The target was a DUF4065 domain-containing protein from Candidatus Thermoplasmatota, possibly a single domain of the full protein. Its binding site combined helices, short strands and loops, with hydrophobic patches among charged side chains.

Target sequence: MKGKDALAYVLYNLGCIHPFILSRIVALAELSYLKENKRRLTDLKYTGMQAAFYIENLNEIIAGDDCFRKREGDPSKRILGCIEYVCEPGNLDEDKKYLDEAMDRAYDLTDSELNELVVKDEYYRYLIS

The starting design was a 90-residue minibinder: QSYYDVLMGMDPEELEQAAKSTDGAIRVLEKIARIKGDEELKALLERIKRLPPEEKRRRVDEILMRIEKAGEGSPYDRQGREQRRRWRRR

All structures and changes in binding described here came from computation, not from measurement. At the start, the binder's first two helices lay against target H18, F20 and Y54, its fifth helix against target M49, A51 and R24, and its sixth along target A106 to D111. Each candidate was built on the incumbent, the best design so far, and compared with it.

P12T+K69L was predicted to be strongly advantageous and became the incumbent. Binder P12, in the second helix, had only grazed target Y54, N59 and K70. Threonine, which has the hydroxyl and backbone NH that proline lacks, hydrogen-bonded to target N59, K70 and E72. Position 69, in the fifth helix, brushed target S112 before and after. The new bonds suggested that T12 mattered more, although neither mutation was tested alone.

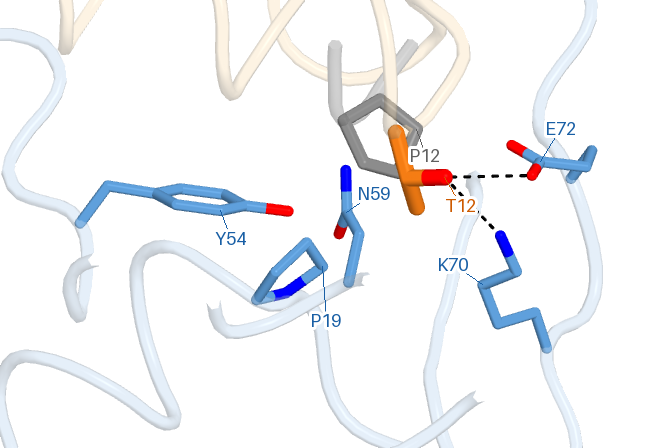
P12T beside target N59, K70 and E72, with the old side chain gray, the new one orange and target residues blue. These views use one predicted model apiece and draw its polar contacts as dashes; the description keeps to bonds found in a majority of the models.

L69Q+Q83L was predicted to be tolerated, with little change, and the incumbent stayed. Binder position 69 remained at the edge of target S112. In the sixth helix, leucine could not keep the hydrogen bonds from Q83 to the backbone of target L14 and C16, so those bonds seemed dispensable in this pairing.

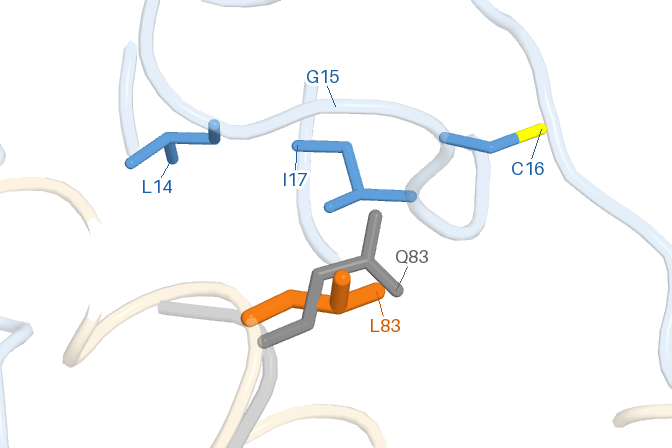
Q83L beside target L14, G15, C16 and I17.

T12N+L64Q was predicted to be severely damaging and was dropped. The binder could not be placed reliably, so no new contacts could be read. Asparagine may have fitted the threonine's polar site poorly. Alternatively, the fifth helix may have needed hydrophobic L64, which had only skimmed target A51 and A52.

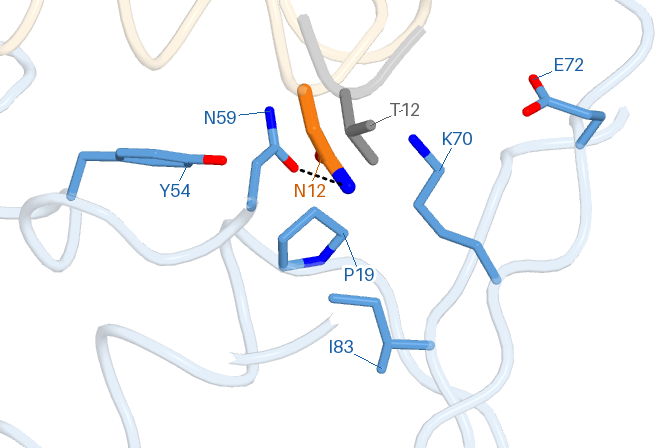
T12N with target N59, K70 and E72.

D77E was expected to enhance affinity and was carried forward. Both acids, on the binder's sixth helix, touched target T110 and hydrogen-bonded to the backbone of target D111, despite its nearby negative charge. Glutamate also rested against D111 itself. Its extra methylene probably allowed a closer fit while preserving the bond.

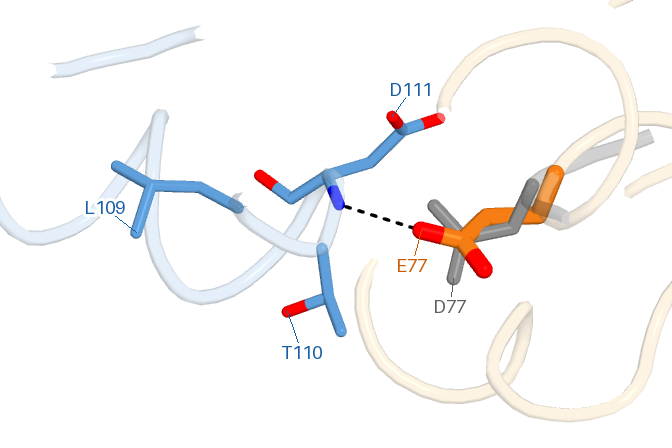
D77E beside target L109, T110 and D111.

With Q1R+L69V, the modelled interface deteriorated sharply, and the incumbent was kept. The binder's N-terminal glutamine had hydrogen-bonded to the backbone of target P75. Arginine lost that bond and brought a positive charge next to target R78, while the shorter V69 largely withdrew from target S112. Repulsion and looser packing could both have contributed.

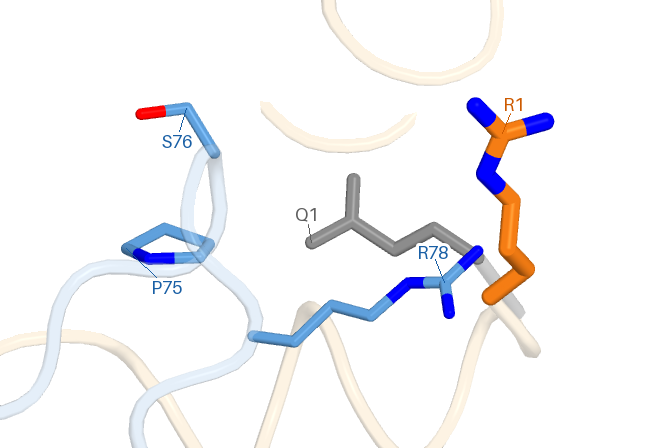
Q1R near target P75, S76 and R78.

E13H+R88S was predicted to impair binding and was set aside. Binder position 13 scarcely reached target N59 with either side chain, and position 88, near the C-terminus, still lay against target Y107. These contacts did not explain the result, although binder D61 and E68 lost hydrogen bonds to the target backbone elsewhere.

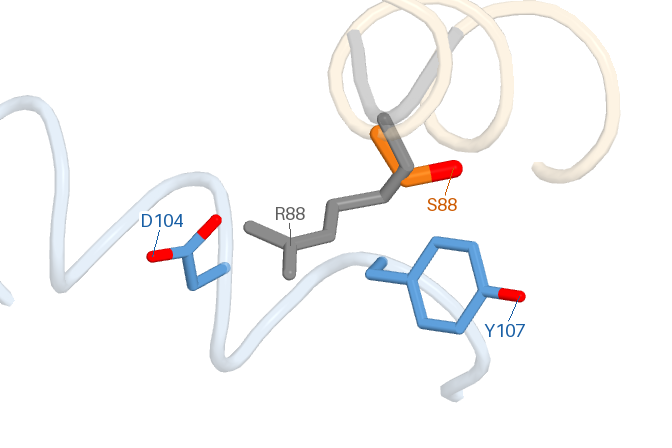
R88S near target D104 and Y107.

L69R was predicted to destabilize the complex, so leucine stayed. Arginine exchanged the leucine's contact with target S112 for a salt bridge to target E116. Meanwhile, binder D61 and E68 lost contacts with target A51. A salt bridge at the rim competes with water, and this one may have been worth less than the fit it disturbed.

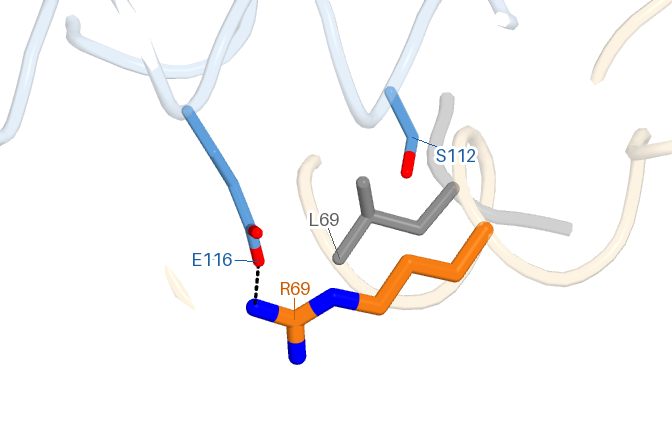
L69R with target S112 and E116.

M8Y+L64E was expected to reduce affinity greatly and was discarded. No dependable binding arrangement emerged. Binder M8, in the first helix, had nestled against target H18 and F20, where a rigid tyrosine ring might not fit. L64E put a charge near target M49, A51 and A52. This second polar replacement of L64 cast suspicion on that position without isolating it.

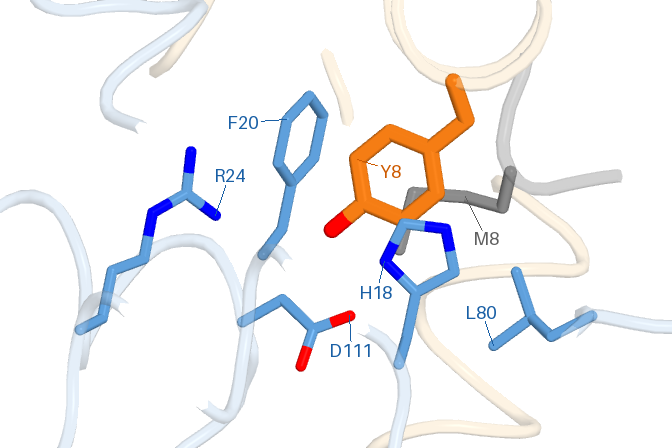
M8Y near target H18, F20 and L80.

A18S was predicted to be highly damaging and was not kept. Alanine, in the binder's second helix, had lightly touched target M49 and A52, and serine was similarly marginal against target F20 and A52. Binder E16, E68 and Q83 each lost a contact. A hydroxyl may be costly in these nonpolar surroundings, and serine favors helices less, but the direct contacts hardly explained so large an effect.

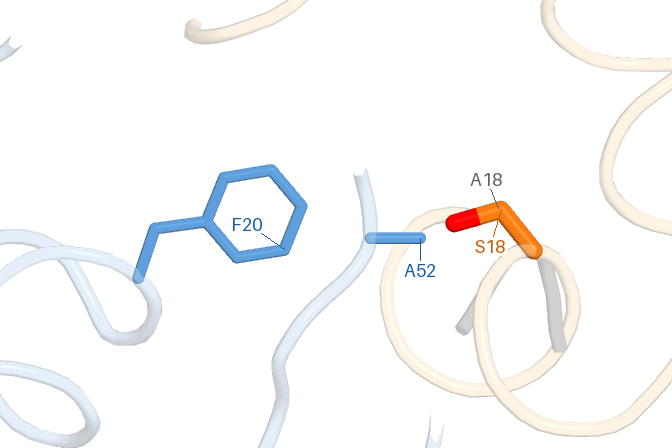
A18S beside target F20 and A52.

The modelled interface deteriorated markedly with A25M+E68S, which was rejected. In the binder's third helix, methionine gained packing against target M49 and A52. In the fifth, serine gave up the glutamate's salt bridge to target R24, its hydrogen bond to the target A52 backbone and its contacts with target F20 and A51. Losing that anchor was a plausible cause, though crowding by methionine remained possible.

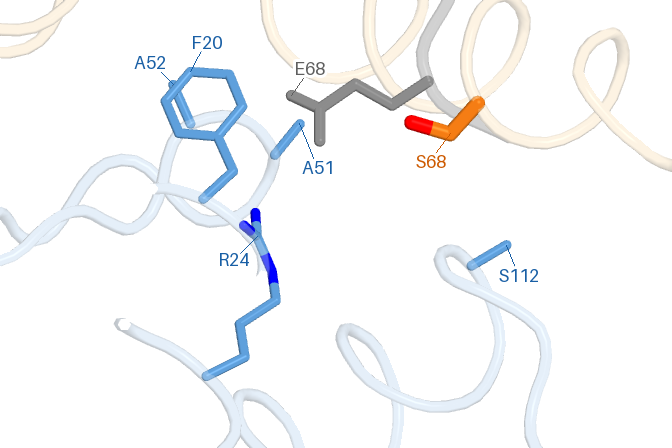
E68S with target F20, R24, A51, A52 and S112.

Y4L+V60A was predicted to impair binding severely, leaving the incumbent in place. Leucine, in the binder's first helix, had no hydroxyl to maintain the hydrogen bond from Y4 to target D111. Alanine, in the fifth, lost the valine's faint contact with target M49. Binder E77 also lost its bond to the target D111 backbone, suggesting wider disruption around that residue.

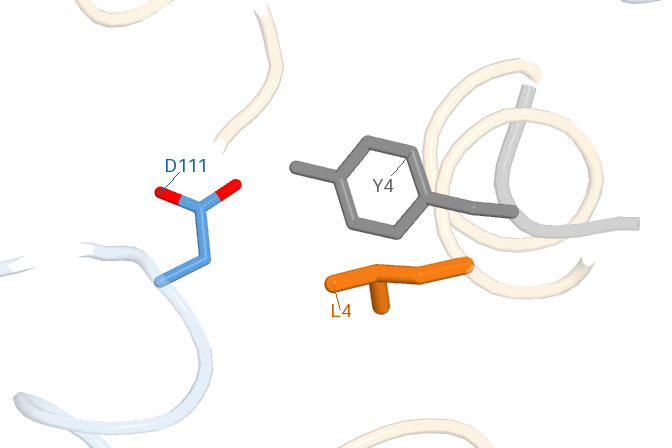
Y4L near target D111.

E16M was expected to reduce affinity substantially and was abandoned. Glutamate, in the binder's second helix, had hydrogen-bonded to target N59 and the backbone of target N57 and L58. Methionine lay against target P19, Y54, L58, N59 and I62 but made none of those bonds, and the binder's N-terminal region lost contacts with target D74, P75 and R78. Added hydrophobic contact apparently could not replace the polar network.

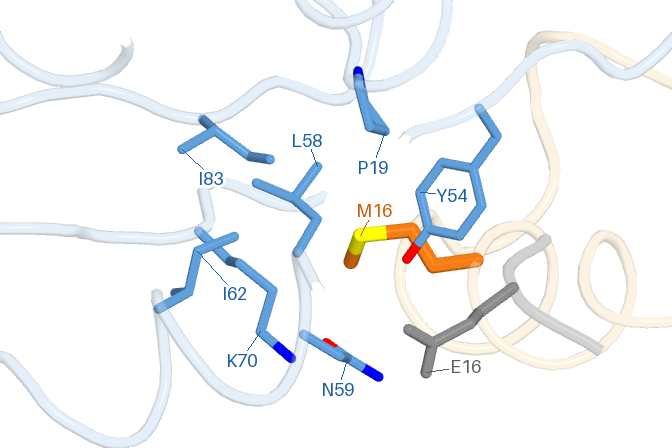
E16M among target P19, Y54, L58, N59 and I62.

G9D+T12F was predicted to destabilize the complex and was not adopted. Binder G9, in the first helix, had formed a backbone-to-backbone hydrogen bond with target D74, whereas aspartate leaned on target P75. Phenylalanine kept the backbone bond to target N59 and reached target P19 and I83, but lost the threonine's bonds to target K70 and E72. Again, packing seemed a poor exchange for hydrogen bonds.

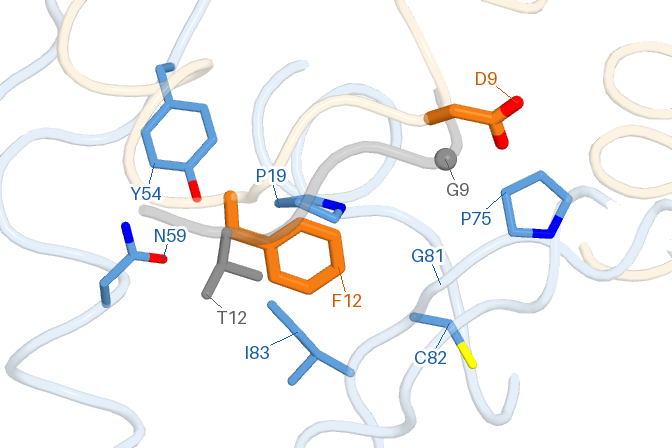
T12F and G9D with target P19, N59, P75 and I83.

P75R+G80N was predicted to improve binding and became the incumbent. Neither original residue, both in the binder's sixth helix, had made consistent contact with the target. R75 only grazed target R78, but N80 settled against target I21 and D111 and hydrogen-bonded to the latter. A neutral donor suits that carboxylate, making N80 the likelier contributor, although the two were not separated.

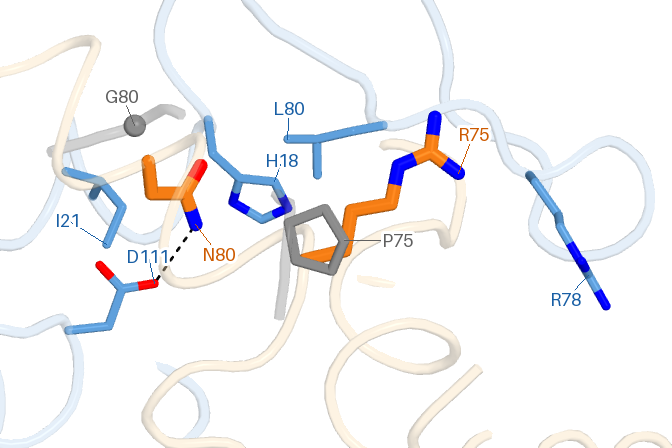
G80N and P75R with target I21, R78 and D111.

I35E+E72A was predicted to be damaging and went no further. Binder I35, in the third helix, had touched target P75, and binder E72, in a loop, had touched target T110. Both contacts disappeared, as did the bond from binder G9 to target D74. Removing a negative charge near target E113 apparently did not compensate.

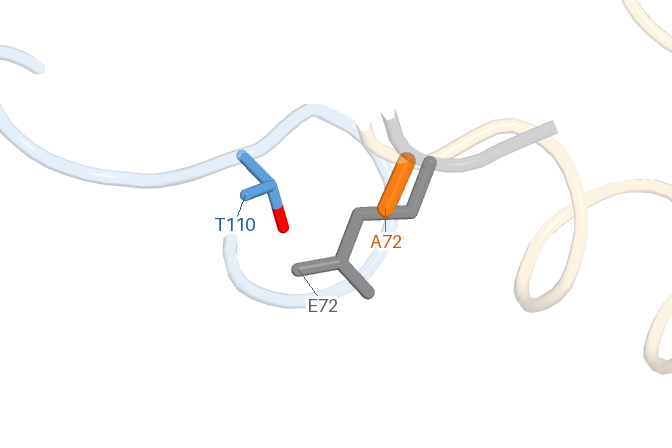
E72A near target T110.

With G9H+E68R, the modelled interface deteriorated greatly, and the incumbent stood. Histidine lay against target P75 and L80 but, like aspartate before it, lost the glycine's backbone bond to target D74. Arginine at binder position 68 replaced the salt bridge to target R24 with opposing positive charges and lost a hydrogen bond to target N115. Either mutation could have been responsible.

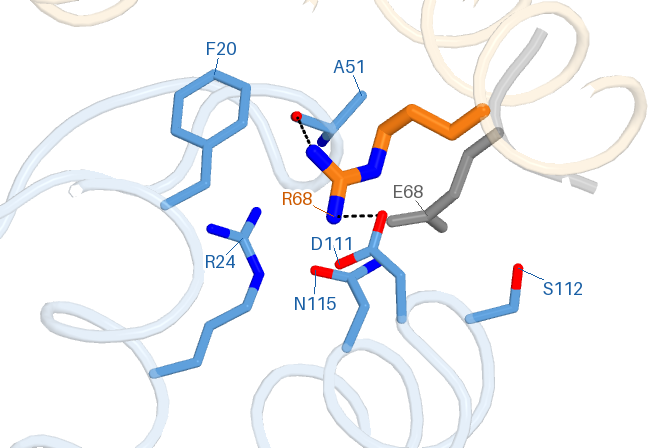
E68R with target R24, A51, S112 and N115.

The best design overall carried P12T+K69L+D77E+P75R+G80N. It was predicted to bind far better than the starting design, with a confidently modelled interface.

Final sequence: QSYYDVLMGMDTEELEQAAKSTDGAIRVLEKIARIKGDEELKALLERIKRLPPEEKRRRVDEILMRIELAGEGSRYERQNREQRRRWRRR

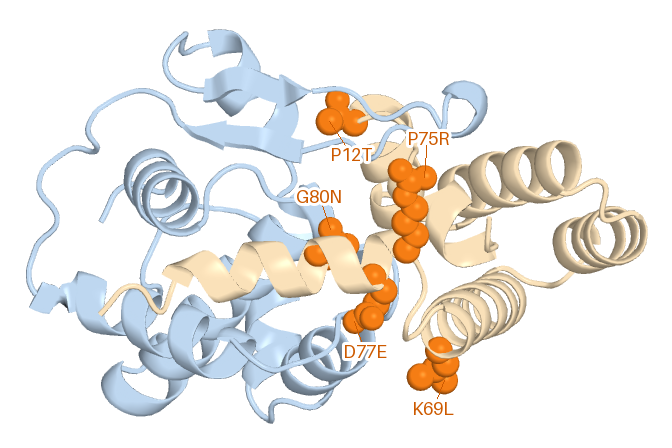
The final complex, with the target pale blue, the binder pale orange and side chains that differ from the start as orange spheres.

The predictions favored a binder that met this target's polar groups closely. Around target N59, K70 and E72, that meant threonine at binder position 12 and hydrogen-bonding glutamate at 16. Around target D111, it meant glutamate at 77 to reach the backbone and the donors Y4 and N80 for the carboxylate. Target R24 favored an acid at binder position 68, and the target D74 backbone favored glycine at 9. Of these preferences, only those at 16 and 77 rested on single mutations.

The preferred model also kept binder M8 and L15 against target H18 and F20, alanine at 18, and leucine at 64 and 69, though glutamine at 69 was tolerated in one pairing. Binder R84, R85 and W87 contacted target D111, D108 and D104, respectively, but were never varied. The predictions argued against trading hydrogen bonds for hydrophobic bulk, placing positive charges beside target R24 or R78, adding polarity at binder positions 18 or 64, and assuming that a new salt bridge at the rim would help.